# Nanobody substitutions against RecX

The target is the regulatory protein RecX from Flavobacteriaceae.

Target sequence: MRMIPEARDQIVTHLIQENYLNEERFAKSFARGKFRIKKWGRNRIINELKFRAISKHNIKTALAEIKESDYLETLDRLAENRLDNIKEANVQKRKRKLADYLLYRGWESHLVYGKIKELIK

Starting nanobody, numbered sequentially along the chain: QVQLQESGGGLVQPGGSLRLSCAASGDVDSIDEMGWYRQSPGKQRELVATIIGGDITAHVYSVKGRFTISRENAKNAWYLQMNSLKPEDTGVYYCHAEDTYDRNSWGQGTQVTVSS

The two are predicted to dock like this:
Amino acid sequence: MRMIPEARDQIVTHLIQENYLNEERFAKSFARGKFRIKKWGRNRIINELKFRAISKHNIKTALAEIKESDYLETLDRLAENRLDNIKEANVQKRKRKLADYLLYRGWESHLVYGKIKELIK
Amino acid sequence: QVQLQESGGGLVQPGGSLRLSCAASGDVDSIDEMGWYRQSPGKQRELVATIIGGDITAHVYSVKGRFTISRENAKNAWYLQMNSLKPEDTGVYYCHAEDTYDRNSWGQGTQVTVSS
């Protein structure tokens, strides 16, 4: 039995709205989890969400879940902990190893190199 | 590390349905994200759908509304329900897991063929 056109339009509108809310929920949960558990920076979170067909709007919404102060504090801890575990005496090699680690995890270049300048003289 | 085993592939007519299953063993508590990828002839392997937590999913646009990824927590298994299959869905389907250490695990692949 076929629905009348008005009922079908209401069902389609509901399915579109539900799909949009579902994608937003995924993006937020993904961003929070990867940041909190894996310590991924925003560049990696963005790229991985794009790969998963998440819209630009919902990526922006998901990144807003990460407070800037929490973000910077996490970078501080991550960089300090990583540096304590680098077994390299050469100063330039230590800087490179720390930079490669942080950049690979998606932390922004300006933040990474600023932190390295602060931590490694 | 986890080991993954797919099942449920086969030959089906256009408009038909299949359900793929993936069973995980080993260090299953470390799994952070689960998913399905496919590789069509002559193309690179591509994401189809992914799930985090018990029910938070994402699907690529070409399968939205037709395919549904789901997880069965008690069995460390996830599934891909594929409805309204089209010839362009033909390919080898791989289950995938990423753990909390960024390690990726893949199944062996199961063939899905959609043909008259």

All structures and outcomes here are computed, and none rests on a binding measurement.

## Round 1: I52R

I52R is predicted to weaken binding sharply. In the parent sequence, CDR2 residue Ile52 lies against the target's helical Phe26, Ser29 and Phe30, whereas the variant finds no reliable pose. A long, charged side chain probably suits this largely aromatic patch poorly.

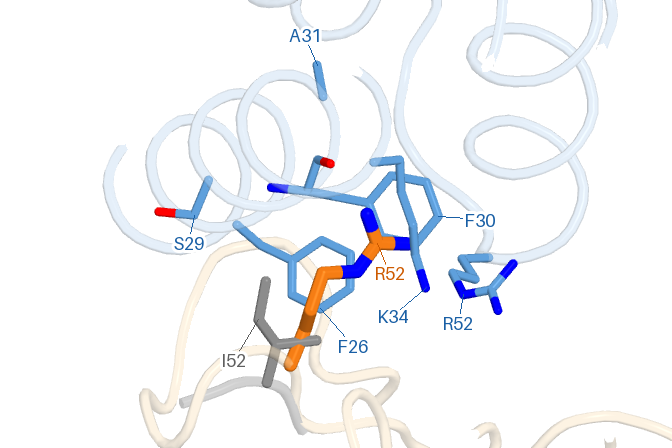
I52R overlaid on the parent pose near Phe26, Ser29 and Phe30, with the old side chain gray, the new one orange and target residues blue. These views use one predicted model apiece and draw its polar contacts as dashes; the text follows the consensus of the predictions, so the two can differ.

## Round 2: I56P

Proline at CDR2 position 56 is expected to reduce affinity greatly. Ile56 rests on the target's Phe26 and Ser29, but the variant cannot be placed confidently. Proline restricts the backbone and removes an amide hydrogen, which may distort the loop.

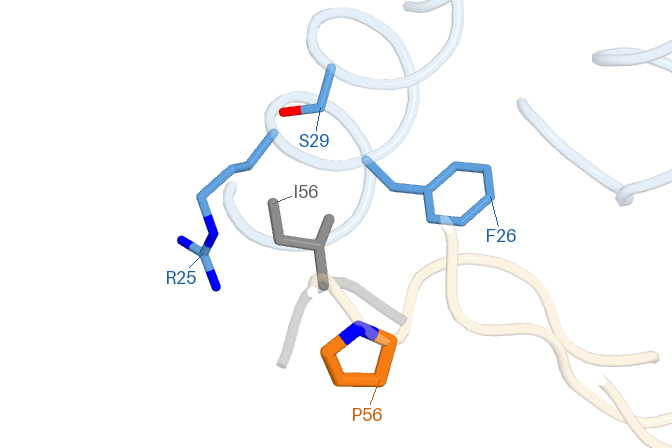
I56P overlaid on the parent pose beside target Arg25, Phe26 and Ser29.

## Round 3: A58Y + E98L + D102I

Together, these substitutions are predicted to strengthen binding, and the variant becomes the parent sequence. In CDR2, Ala58 touched only the target's Phe26, while Tyr58 also reaches Asn22 and Glu23. In CDR3, Leu98 trades the glutamate's salt bridges to target Lys34, Lys38 and Arg52 for packing on Trp40. Ile102 gives up the aspartate's bridges to Lys38 and Arg44 and its hydrogen bond to Trp40. It packs against Trp40, Arg44, Tyr104 and Arg105, with a backbone hydrogen bond to Tyr104.

The pose also shifts. The binder's His59 gains a backbone hydrogen bond to target Asn22, and its Tyr61 meets Leu15 and Asn19. Meanwhile, binder Asp32 and Glu33 lose their bridges to Lys34, and Ile52 leaves Ser29. Broader packing may outweigh the lost charge pairs, but no single substitution can take the credit.

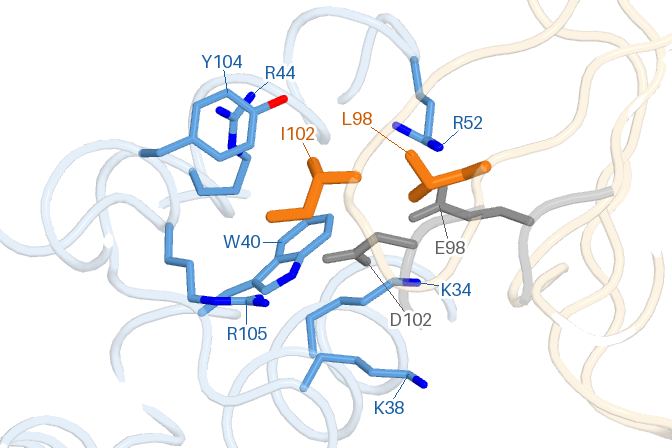
D102I and E98L with target Lys34, Lys38, Trp40, Arg44, Arg52, Tyr104 and Arg105.

## Round 4: T100S

T100S is expected to reduce affinity. CDR3 residue Thr100 hydrogen-bonds to the target's Lys38, which serine only grazes. Both carry a hydroxyl, so threonine's methyl group may help hold the bonding geometry.

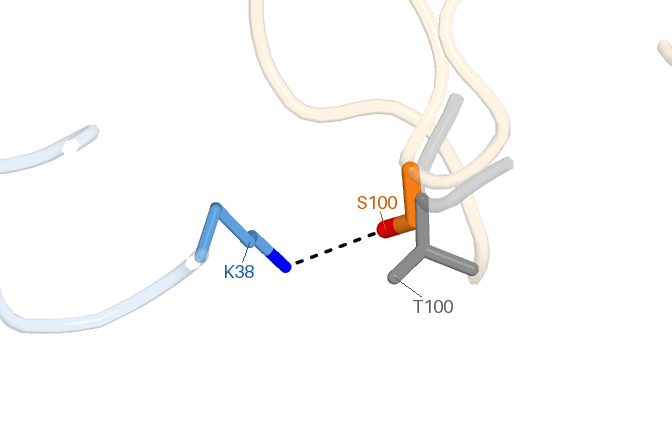
T100S beside target Lys38.

## Round 5: D32E

A large drop in affinity is expected for D32E. Asp32, in CDR1, packs against the target's Lys38 and forms a salt bridge with it. Glutamate keeps the charge yet yields no dependable pose, suggesting that side-chain length matters here.

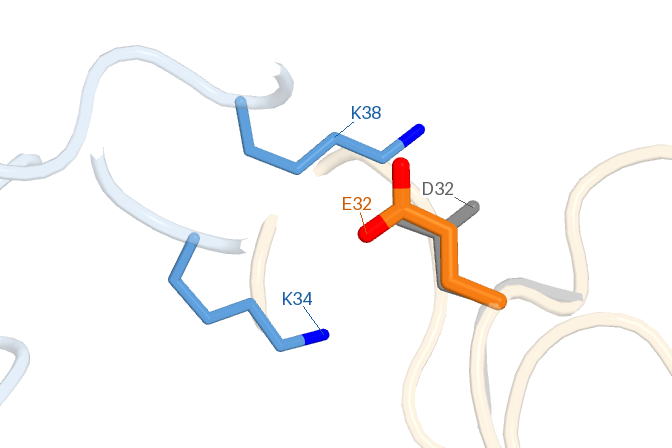
D32E overlaid on the parent pose near target Lys34 and Lys38.

## Round 6: I102N

I102N is predicted to weaken binding greatly. The binder's Ile102 sits among target Trp40, Arg44, Tyr104 and Arg105, and with asparagine the complex becomes uncertain. A neutral amide probably replaces the nonpolar packing poorly and offers no salt bridge in return.

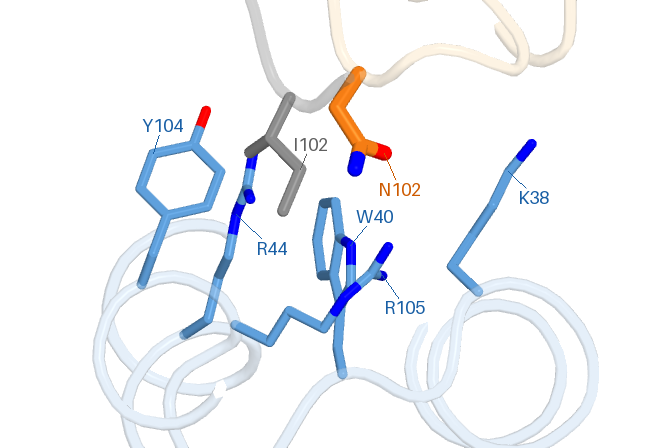
I102N among target Lys38, Trp40, Arg44, Tyr104 and Arg105.

## Round 7: Y58W

With Y58W, affinity is expected to fall steeply. The binder's Tyr58 fits against target Asn22, Glu23 and Phe26, but tryptophan gives no convincing pose. Its larger ring system may not fit the same space.

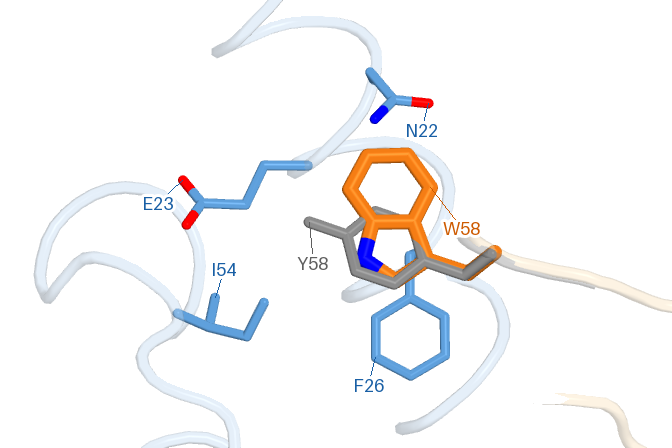
Y58W overlaid on the parent pose near target Asn22, Glu23, Phe26 and Ile54.

## Round 8: H96Y

H96Y is predicted to weaken binding severely. His96, in CDR3, only brushes the target's Arg52, yet the variant has no trustworthy placement. So marginal a contact does not explain the loss.

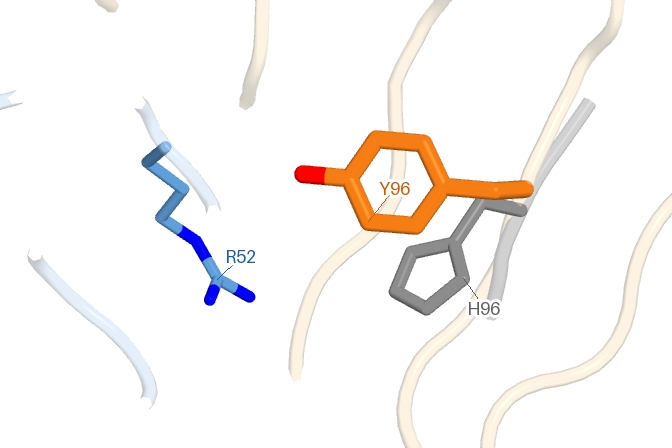
H96Y beside target Arg52.

## Round 9: D32V + L98Y + T100P

This combination is expected to reduce affinity greatly. In the parent sequence, Asp32 and Thr100 both engage the target's Lys38, and Leu98 lies on Trp40. No pose is secure once valine removes the charge, proline removes the hydroxyl and tyrosine adds bulk. Any of these could be responsible.

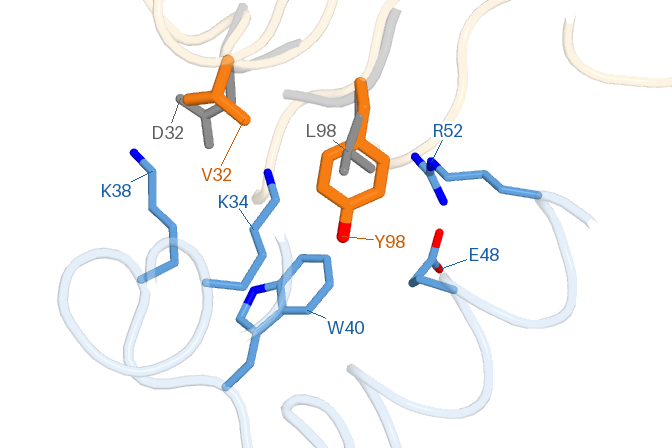
L98Y and D32V overlaid on the parent pose near target Lys34, Lys38, Trp40, Glu48 and Arg52.

## Round 10: Y58F

Y58F is predicted to weaken binding sharply. Phenylalanine keeps the ring that meets target Asn22, Glu23 and Phe26, but the pose is no longer reliable. The hydroxyl seems to matter, although the contacts show no hydrogen bond that would explain why.

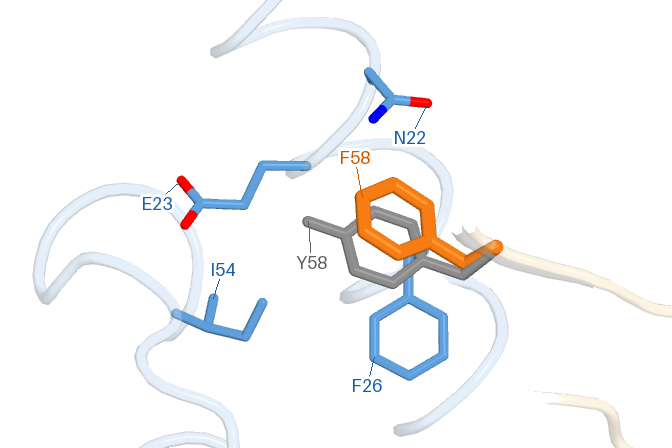
Y58F overlaid on the parent pose near target Asn22, Glu23, Phe26 and Ile54.

## Round 11: I52L + L98E + I102D

These substitutions are expected to leave affinity about the same, and the parent sequence is kept. Leu52 touches the target's Phe26, Ser29 and Phe30, where isoleucine touched only Phe30. Glu98 leaves Trp40 and regains bridges to Lys34, Lys38 and Arg52, though it approaches the like-charged target Glu48. Asp102 swaps isoleucine's broader packing for a bridge to Lys38 and a hydrogen bond to Trp40, on which it still rests.

Elsewhere, binder Ile56 gains Phe26, Asp32 loses its packing on Lys38, and Tyr58 and His59 lose Asn22. Acidic and nonpolar pairs at 98 and 102 thus both appear workable, although Leu52 clouds the comparison.

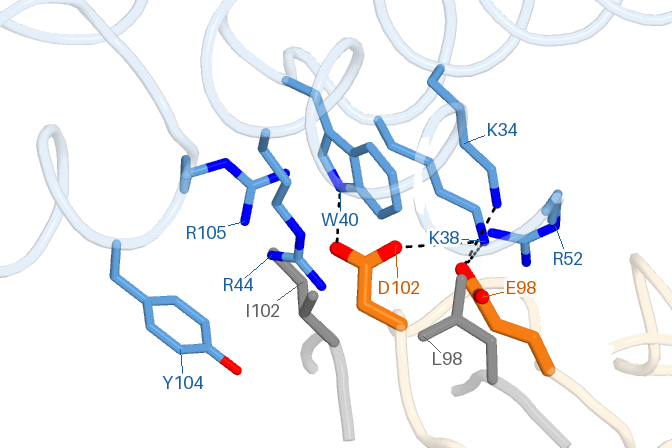
I102D and L98E with target Lys34, Lys38, Trp40, Arg44, Arg52, Tyr104 and Arg105.

## Round 12: I56L

I56L is expected to enhance affinity and is carried forward. The binder's Ile56 now barely reaches target Ser29, while leucine packs against it. Branching one carbon farther from the backbone probably fits the helix surface better.

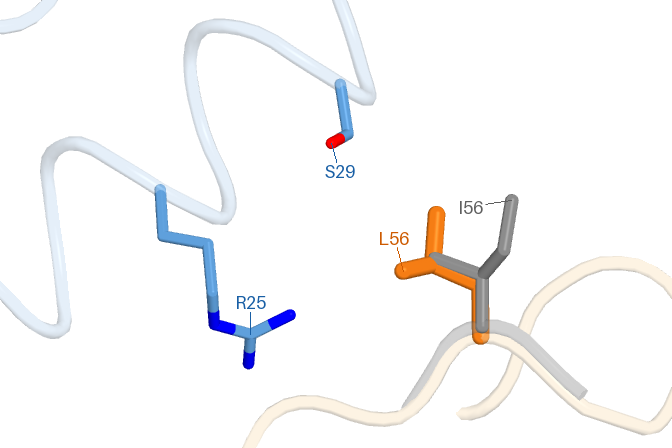
I56L beside target Arg25 and Ser29.

## Round 13: T57R

A large loss of affinity is expected with T57R. Thr57, in CDR2, makes a backbone hydrogen bond to the target's Arg25, whereas arginine holds no lasting contact. Binder Lys64 also loses its packing on target Asn22. Repulsion between the two arginines is one possible cause.

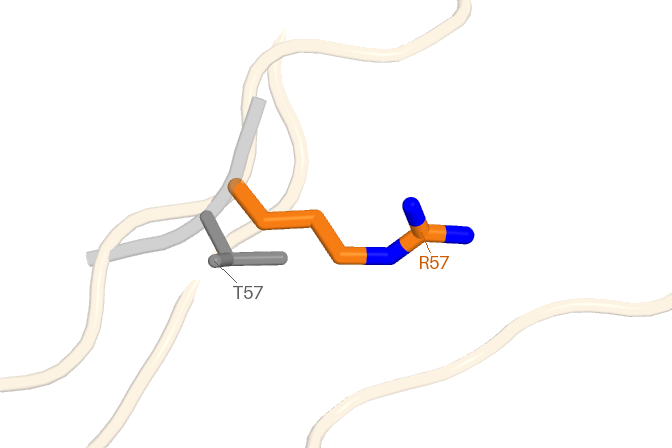
T57R, with no target residue close enough to be drawn.

## Round 14: L56F + Y58N + T100V

The three substitutions are predicted to weaken binding greatly. In the parent sequence, Leu56 meets target Ser29, Tyr58 meets Asn22, Phe26 and Ile54, and Thr100 lightly touches Lys38. The variant has no credible pose. Losing the ring at 58 is a plausible cause, but added bulk at 56 or the missing hydroxyl at 100 could contribute.

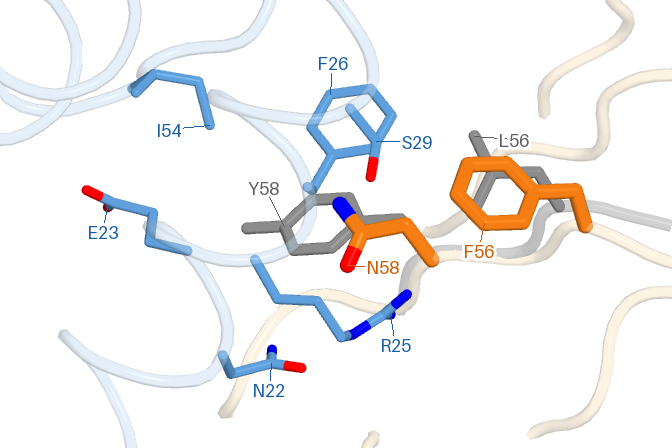
L56F and Y58N overlaid on the parent pose near target Asn22, Arg25, Phe26, Ser29 and Ile54.

## Round 15: T50L

T50L is predicted to weaken binding. CDR2 residue Thr50 lies against the target's Phe26, and leucine keeps that contact while adding Arg52. The contacts do not explain the decline, though a larger side chain might crowd this spot.

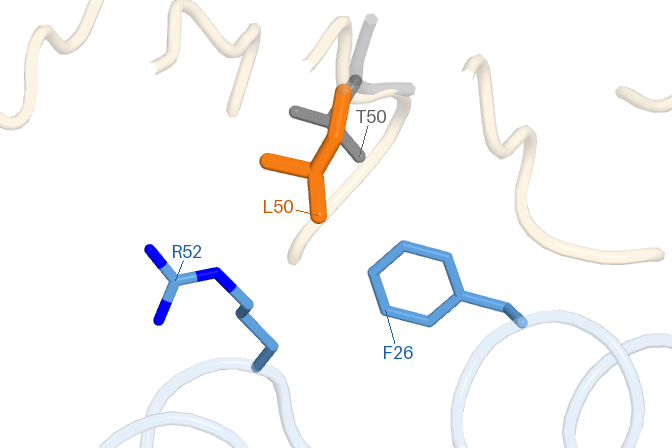
T50L beside target Phe26 and Arg52.

## Round 16: E33D

Affinity is expected to improve with E33D, which is retained. In CDR1, Glu33 forms a salt bridge with the target's Arg52, while aspartate pairs with Lys34. The shorter acid may be better placed for that lysine, which had lost its salt bridges in round 3.

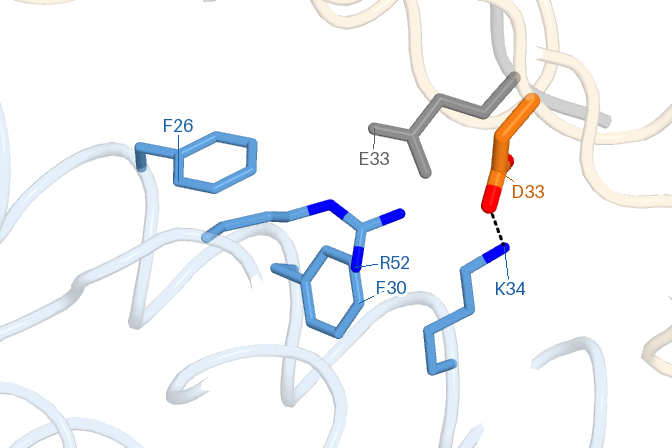
E33D with target Phe26, Phe30, Lys34 and Arg52.

## The final design

The best design carries E33D + I56L + A58Y + E98L + D102I. It has a confidently modelled interface and is predicted to bind much more strongly than the starting nanobody.

Final sequence: QVQLQESGGGLVQPGGSLRLSCAASGDVDSIDDMGWYRQSPGKQRELVATIIGGDLTYHVYSVKGRFTISRENAKNAWYLQMNSLKPEDTGVYYCHALDTYIRNSWGQGTQVTVSS

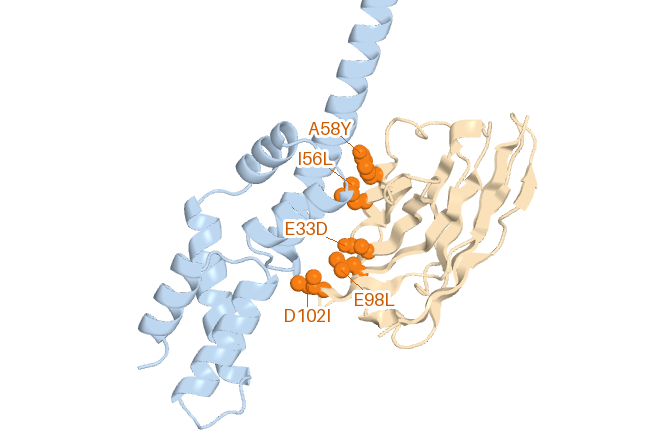
The final complex, with the target pale blue, the binder pale orange and side chains that differ from the start as orange spheres.

## What RecX wants from a binder

Along the target's helical surface from Asn22 to Phe30, the predictions favor threonine at binder position 50, an aliphatic residue at 52, leucine at 56 and specifically tyrosine at 58. Binder His59, Tyr61 and Lys64 extend the interface around Asn22 and toward Leu15. Framework Tyr37, Leu47 and Trp106 cover target Phe51 and Arg52, though none of these six was varied.

For the target's Lys38 and Lys34, the models prefer short acids at binder positions 32 and 33, with Thr100 also bonding to Lys38. Around target Trp40, Leu98 and Ile102 provide nonpolar packing, although an acidic pair fares similarly alongside Leu52.

The predictions argue against arginine at 52 or 57, proline at 56, asparagine at 102, serine at 100, phenylalanine or tryptophan at 58, and the larger side chains tried at 32, 50 and 96. They favor a close match of length and shape over simply adding bulk or contacts.